User: An aspartate lies in a loop of my target, with two more close along the chain and helices alongside. The target is a lysozyme inhibitor LprI family protein from Pleomorphomonadaceae, possibly just one domain of it.

Target sequence: MTVCRRVVFSVLALTMATLSPAAGRAADPSFDCDRPKGEIETLICGDDELAALDVELAKAFAGALARSAANNVQDLRSSQDDWVKARNACRQADDKRGCAIDAYRKRLGEI

Starting antibody Fv: VH: DVQLQESGPGLVKPSQSLSLTCSVTGYSKPRRTAWSWIRQFPGNKLEWMGYINHSGSTYFNPSLKSRFSITRDTSKNQFFLKLNSVTTEDTATYYCTRNFGHISPFFFWGQGTSVTVSS VL: DIQLTQTTSSLSASLGDRVTISCRASQDVGVDLNWYQQKPDGTVKLLIYYAYLLKSGVPSRFTASGSGRDYSLAISNLEQEDIATYFCQQSDSYPATFGGGTKLEIK

Here is the predicted structure of the unmutated complex.
Amino acid sequence: MTVCRRVVFSVLALTMATLSPAAGRAADPSFDCDRPKGEIETLICGDDELAALDVELAKAFAGALARSAANNVQDLRSSQDDWVKARNACRQADDKRGCAIDAYRKRLGEI
Amino acid sequence: DVQLQESGPGLVKPSQSLSLTCSVTGYSKPRRTAWSWIRQFPGNKLEWMGYINHSGSTYFNPSLKSRFSITRDTSKNQFFLKLNSVTTEDTATYYCTRNFGHISPFFFWGQGTSVTVSS
Amino acid sequence: DIQLTQTTSSLSASLGDRVTISCRASQDVGVDLNWYQQKPDGTVKLLIYYAYLLKSGVPSRFTASGSGRDYSLAISNLEQEDIATYFCQQSDSYPATFGGGTKLEIK
């Protein structure tokens, strides 16, 4: 009976720690998870936060294209291709998930 | 190579329930997927009916007034439409689609199945 | 609900032409606007998503633009396979809604 107060407090802390903005909703990333292109895309397909960041970046990139002058569109597309390669190089990191999250958040700040 | 195929009866009588199946193939590692039902009425109007995500959560178009449900069988890569109390106004071609995001885009579409509601 | 208006229901053009199909939203939907092609046999494919992004495998002669609540799909160098009905669709708000479609015929 004396154990119940501590368990109740721990249960309440756990329920607060499980709250997320996307609870009960899920999304694919912006690419086909049936044919992921390597280890980092596979990681993204299995991770709610990475998949949500991927969709956010895809929308941000579309917005950047909309704001770009016609002569800058090719450079913007090329820089995005280069960024995808840099993200995929996270396969060589010790913390692949952390590397990928950082890559997405940095790119969202740049575009 | 994701492929979606609708199946079910092409003719349903008024006041009965319409049941359709969407079968998904070409899916080598199903992790995250959300599916929608979309119907096209005579005259080409498209209506999004609702979706179900990989966790089993559903969202429905309010226009269907609780007549509509979506369920799934993850072991068979299938999801199902049930539409109760049909009328001739439910005559349409029904498509299943795979979503990216919560609502759209609808990246992959089935071929559609024609359903006529008639006595 | 957000209405999408495609005022041109039918459009006739010649092979090699450039055409533009318009879609006006009843409110700002940002980049949450998509374009679909429906072939005469009923087959539907996504062409453009997030207003500007070309789906993999779609020819580069398909392009999209937008300003305010007005969105456009442009098809250059028209080919016979482009005979279809083209729909815009928004996903900014529930429920997702579609435009009425624009049927493209080659004369």

How do they meet?

Model: Every structure and binding effect here is computed, not measured. Numbering runs sequentially along each chain; H: and L: mark the antibody's heavy and light chains, and unprefixed residues are the target's. Your aspartate, Asp28, joins Asp32 and Asp34 in salt bridges with H:Arg98. The light chain covers the helix around Lys59 and Ala62. Each step is compared with the reference, the best design so far.

User: Take H:N53S+H:H102G+H:F108M. H:Asn53 in CDR-H2 grazes Gly24 and Arg25, while in CDR-H3, H:His102 rests against Arg25 and H:Phe108 brushes Asp32. Is this variant predicted to bind worse?

Model: No, far better, and it becomes the reference. None of the new residues keeps a steady target contact. Smaller or more flexible side chains may let the loops settle, but no single mutation can take the credit.

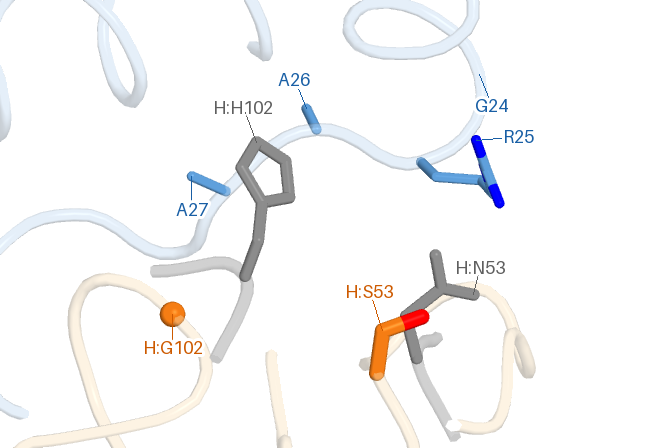
H:H102G and H:N53S near Gly24, Arg25, Ala26 and Ala27, with old side chains gray, new ones orange and target residues blue. Only one of the repeated predictions is pictured each time, with dashes for its possible hydrogen bonds; the text counts only contacts that most of the models share.

User: H:Ser104 in CDR-H3 has no lasting contact. Is the H:S104G variant a weaker or stronger partner?

Model: Much weaker, the prediction says. Glycine makes no contact either, so contacts don't explain it. It may leave the loop too flexible.

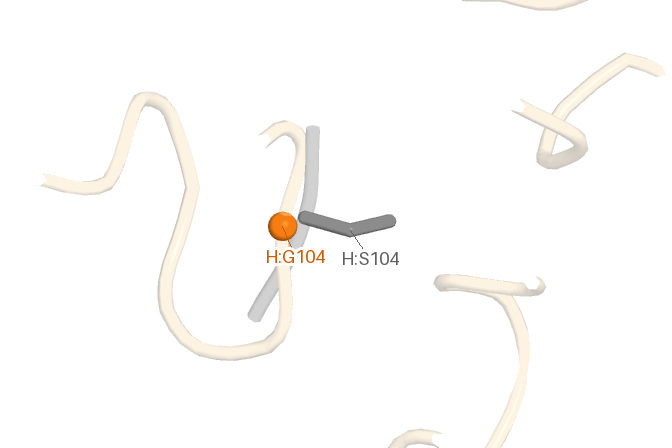
H:S104G, with no target residue close enough to draw.

User: H:Ser55 in CDR-H2 stays clear of the target, and H:Phe100 in CDR-H3 lies against Ser30 and Phe31. Would H:S55T+H:F100W leave binding unaffected?

Model: No, predicted binding drops sharply. Threonine also stays clear, while tryptophan keeps Ser30 but loses Phe31. The larger ring may fit poorly, though threonine could contribute too.

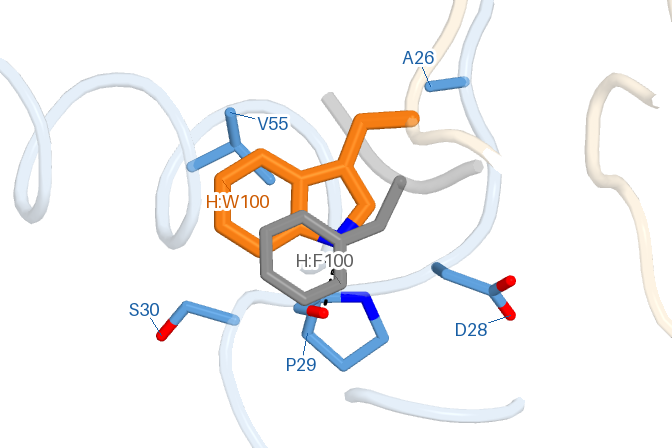
H:F100W near Ala26, Asp28, Pro29, Ser30 and Val55, with the old binder laid onto the new pose.

User: What's the outcome of H:H54Y+H:F107P+L:Y52L? H:His54 hydrogen-bonds to Ala26's backbone, and H:Phe107 leans on Asp32. L:Tyr52 in CDR-L2 covers Ala62, Leu65 and Ala66, with a backbone hydrogen bond to Arg77.

Model: A large predicted reduction. Both new heavy-chain residues lose touch with the target, and leucine retains only Leu65 and Ala66. H:Tyr59 picks up Pro21, but the scattered losses probably outweigh that.

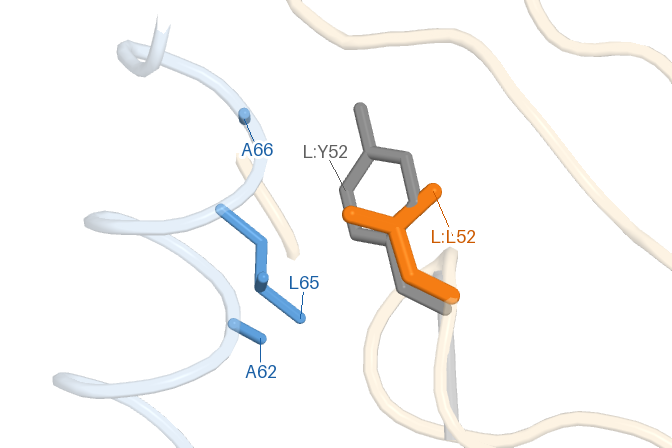
L:Y52L near Ala62, Leu65 and Ala66, with the old binder laid onto the new pose.

User: H:Thr33 in CDR-H1 skims Asp28, H:His54 holds Ala26, and L:Leu53 sits against Phe61 and Ala62. Is H:T33S+H:H54G+L:L53M expected to keep, gain or lose binding?

Model: Likely to lose it. The pose moves, serine hydrogen-bonds to Asp34, and glycine's backbone bonds to Asp28. Methionine trades Phe61 for Leu65, and L:Val31 leaves Ala62. These and other new hydrogen bonds apparently don't repay the disturbed nonpolar fit.

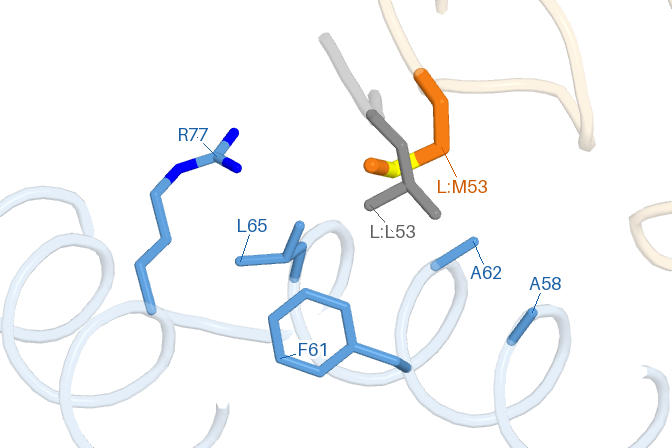
L:L53M near Ala58, Phe61, Ala62, Leu65 and Arg77.

User: H:Arg31 in CDR-H1 lightly touches the patch around Cys33 and Cys45, and L:Tyr50 in CDR-L2 lies along Ala58 and Lys59. Does H:R31K+L:Y50T bind more tightly than the reference?

Model: No, far less tightly by prediction, and no reliable binding pose emerges. Lysine keeps the charge, whereas threonine gives up a broad ring. I suspect the latter, but the two aren't separated.

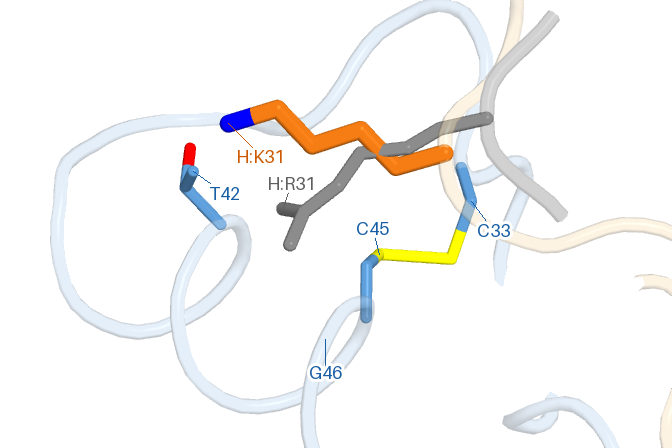
H:R31K near Cys33, Thr42, Cys45 and Gly46.

User: Back to H:Ser55, which has no steady contact. Is H:S55G going to bind worse?

Model: No, it is predicted to bind better and becomes the reference. Glycine adds no contact, so the cause is unclear. Perhaps CDR-H2 favors a backbone turn that glycine adopts easily.

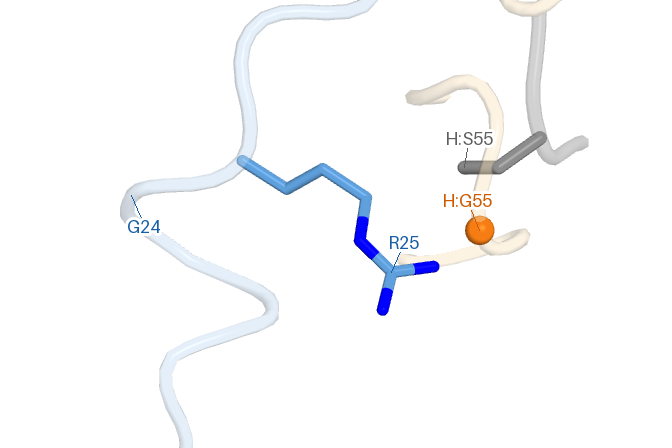
H:S55G near Gly24 and Arg25.

User: H:Pro30 in CDR-H1 and L:Lys55 in CDR-L2 sit away from the target, while L:Tyr52 spans Ala62, Leu65 and Ala66. Does H:P30S+L:Y52L+L:K55W make a weaker or stronger partner?

Model: Much weaker, it appears from the model. Tryptophan reaches Ser30 and Phe31 and serine touches nothing, but leucine loses Ala62, and the shifted pose parts H:His54 from Ala27. Losing the tyrosine ring or proline's stiffness could be responsible.

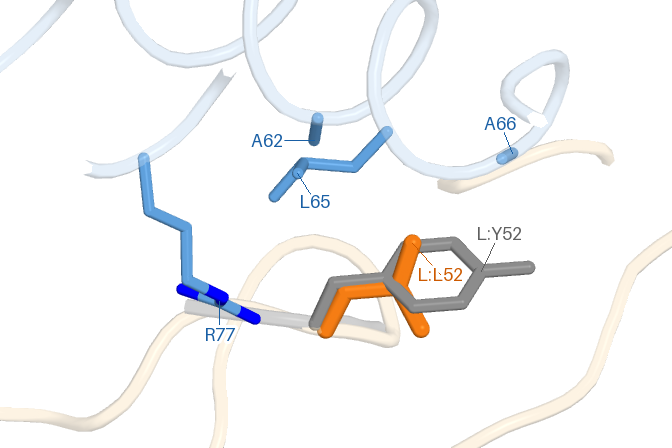
L:Y52L near Ala62, Leu65, Ala66 and Arg77.

User: H:Arg32 in CDR-H1 touches Ala27 and forms a salt bridge with Asp48. With L:Tyr52 still on its helix, would H:R32P+L:Y52L leave binding unaffected?

Model: No, computed binding falls steeply. Leucine keeps the tyrosine's contacts this time, but proline makes none. The pose shifts, separating H:Thr33 and H:Phe107 from Asp28. Proline removes a charge and constrains the backbone, and either could unsettle this loop.

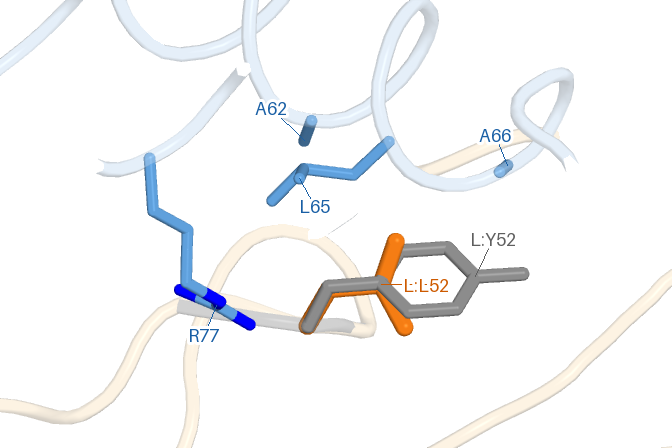
L:Y52L beside Ala62, Leu65, Ala66 and Arg77.

User: H:Asn99 in CDR-H3 just brushes Asp28, and L:Lys55 touches nothing steadily. What's the outcome of H:N99L+L:K55W?

Model: A predicted improvement, and the new reference. Leucine only grazes Ala27 and Asp28, while tryptophan lies across Ser30, Phe31 and Asp32. In the adjusted pose, L:Tyr49 hydrogen-bonds to Ser30's backbone. The broad indole plausibly helps by covering this loop, but it isn't tested alone and also appears in an earlier losing combination.

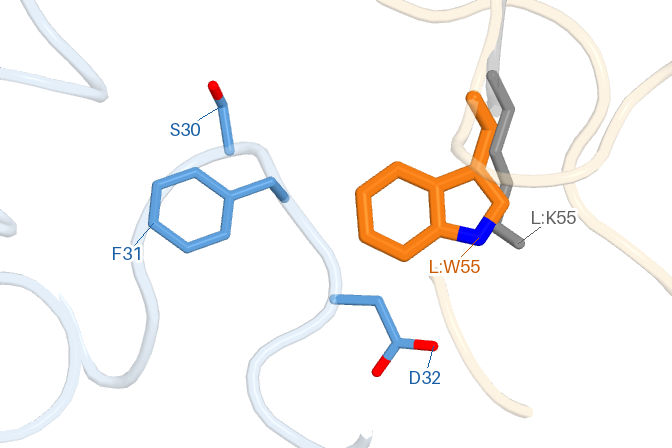
L:K55W near Ser30, Phe31 and Asp32.

User: L:Tyr50 still lies along Ala58 and Lys59. Is L:Y50L expected to keep, gain or lose binding?

Model: Likely to lose a great deal. Leucine touches the same residues, but the pose moves: L:Asp32 loses its salt bridge to Lys59, L:Val31 leaves that lysine, and H:Phe107 leaves Asp28. The flat ring may hold Lys59 in place for its other partners.

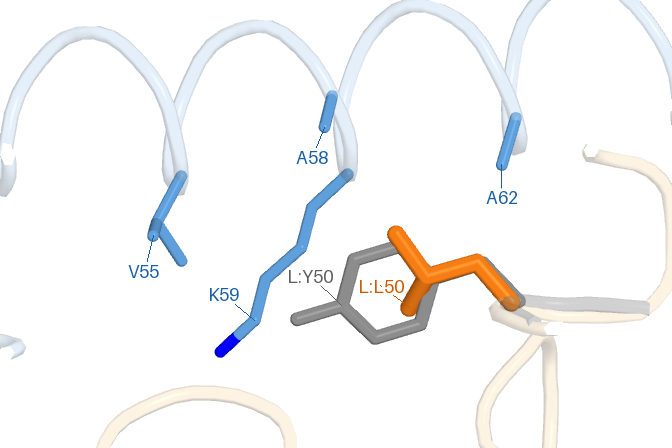
L:Y50L near Val55, Ala58, Lys59 and Ala62.

User: H:Ala34 in CDR-H1 grazes Ala27, and L:Tyr52 covers its usual patch. Does H:A34T+L:Y52L bind more tightly than the reference?

Model: No, less tightly in the prediction. Threonine makes no steady contact, and leucine loses Ala62. The pose shifts, costing L:Tyr49 its hydrogen bond and H:His54 its contact with Arg25. Every variant containing L:Y52L so far fares worse, which casts suspicion on it without isolating it.

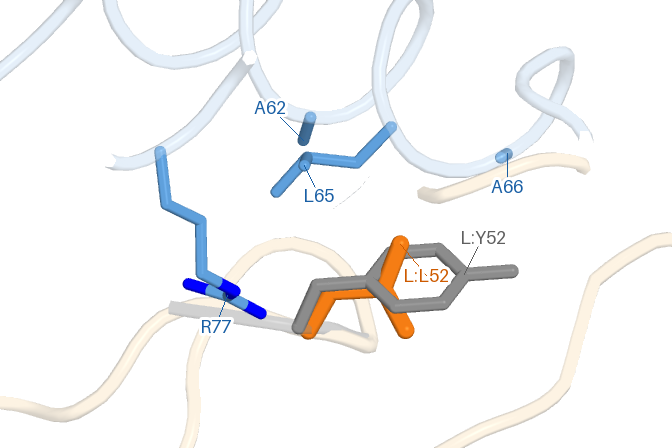
L:Y52L with Ala62, Leu65, Ala66 and Arg77.

User: H:Phe107 in CDR-H3 now rests against Asp28. Is H:F107G going to bind worse?

Model: Yes, far worse by prediction. Glycine loses that contact, and as the pose shifts, H:Phe100 leaves Asp28 and Ser30 and H:His54 leaves Arg25. The ring probably braces CDR-H3 as well as touching the target.

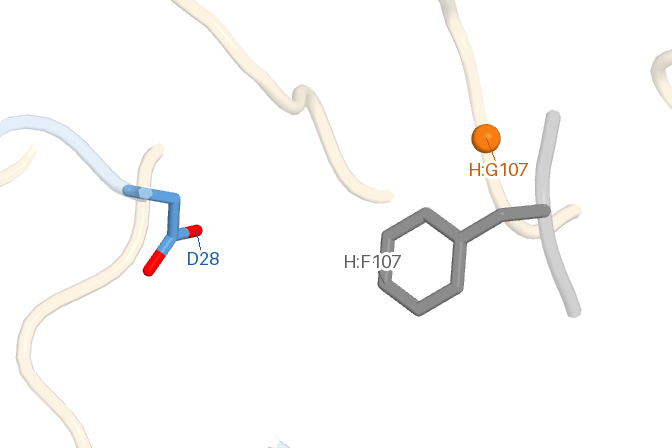
H:F107G near Asp28.

User: H:Thr33 now hydrogen-bonds to Asp28. Is the H:T33Y variant a weaker or stronger partner?

Model: Apparently neither, in the model, so the reference stays. Tyrosine only skims Ala27 and Asp28, while a shift brings H:His54 against Ala26. The hydrogen bond may be dispensable, or the new contact may offset its loss.

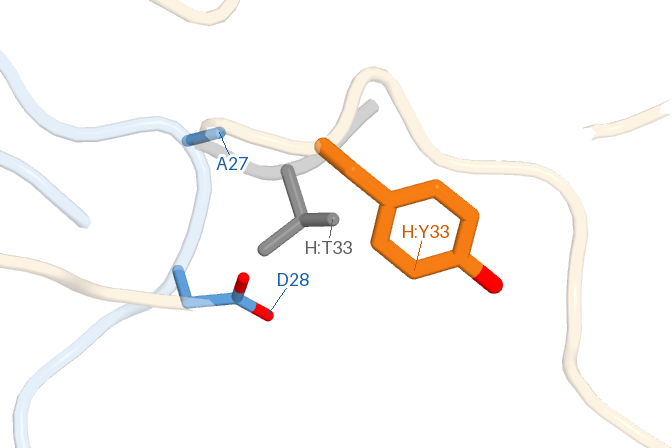
H:T33Y near Ala27 and Asp28.

User: H:Arg31 lies against Cys33, and L:Tyr50 against Ala58 and Lys59. Would H:R31F+L:Y50D leave binding unaffected?

Model: No, predicted binding drops heavily, and the complex can't be placed with confidence. Aspartate might seem a good match for Lys59, but it lacks the ring's surface and adds negative charge close to L:Asp32. Replacing the arginine may hurt too.

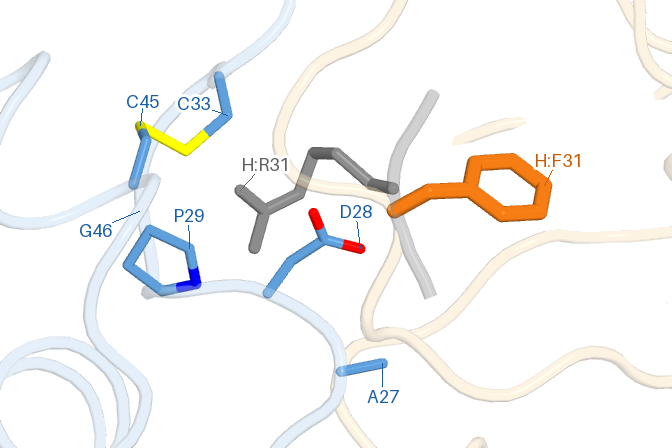
H:R31F near Ala27, Asp28, Pro29, Cys33, Cys45 and Gly46, with the variant laid onto the earlier design's pose.

User: Which design is best overall?

Model: The one carrying H:N53S+H:S55G+H:N99L+H:H102G+H:F108M+L:K55W. It is predicted to bind far better than the start, with a confidently modelled interface.

Final sequence: VH: DVQLQESGPGLVKPSQSLSLTCSVTGYSKPRRTAWSWIRQFPGNKLEWMGYISHGGSTYFNPSLKSRFSITRDTSKNQFFLKLNSVTTEDTATYYCTRLFGGISPFFMWGQGTSVTVSS VL: DIQLTQTTSSLSASLGDRVTISCRASQDVGVDLNWYQQKPDGTVKLLIYYAYLLWSGVPSRFTASGSGRDYSLAISNLEQEDIATYFCQQSDSYPATFGGGTKLEIK

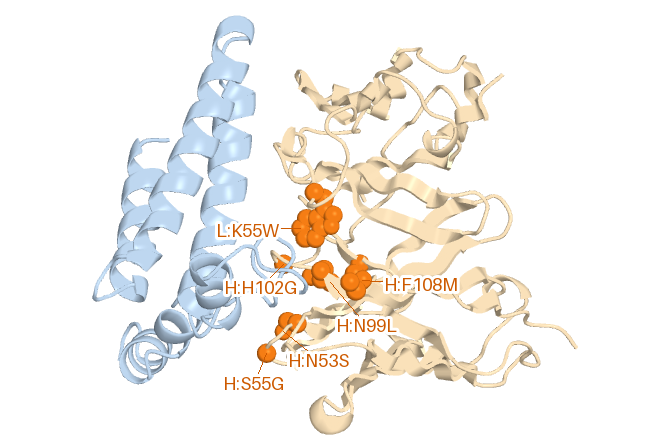
The whole final complex, with the target pale blue, the binder pale orange and side chains that differ from the start as orange spheres.

User: What does this target want from a binder?

Model: On the acidic loop, the predictions favor a positive charge flanked by aromatic rings. H:Arg98 pairs with Asp28 and Asp34, H:Phe100 and H:Phe107 press against Asp28, and L:Trp55 covers Ser30 through Asp32, with L:Tyr49 bonding to the backbone.

On the helix, they favor flat rings and nonpolar side chains: L:Tyr50 over Ala58 and Lys59, L:Tyr52 over Ala62, Leu65 and Ala66, and L:Leu53 against Phe61. L:Asp32 supplies the counter-charge for Lys59. Away from direct contact, glycine is favored at H:55 but serine at H:104, and H:33 tolerates threonine or tyrosine.

The clearest things to avoid are removing the rings of L:Tyr50 or H:Phe107 and putting glycine at H:104. Leucine at L:52, tryptophan at H:100 and proline at H:32 also look unfavorable, though they appear only in combinations. Extra hydrogen bonds offer little predicted benefit when the surrounding fit is disturbed.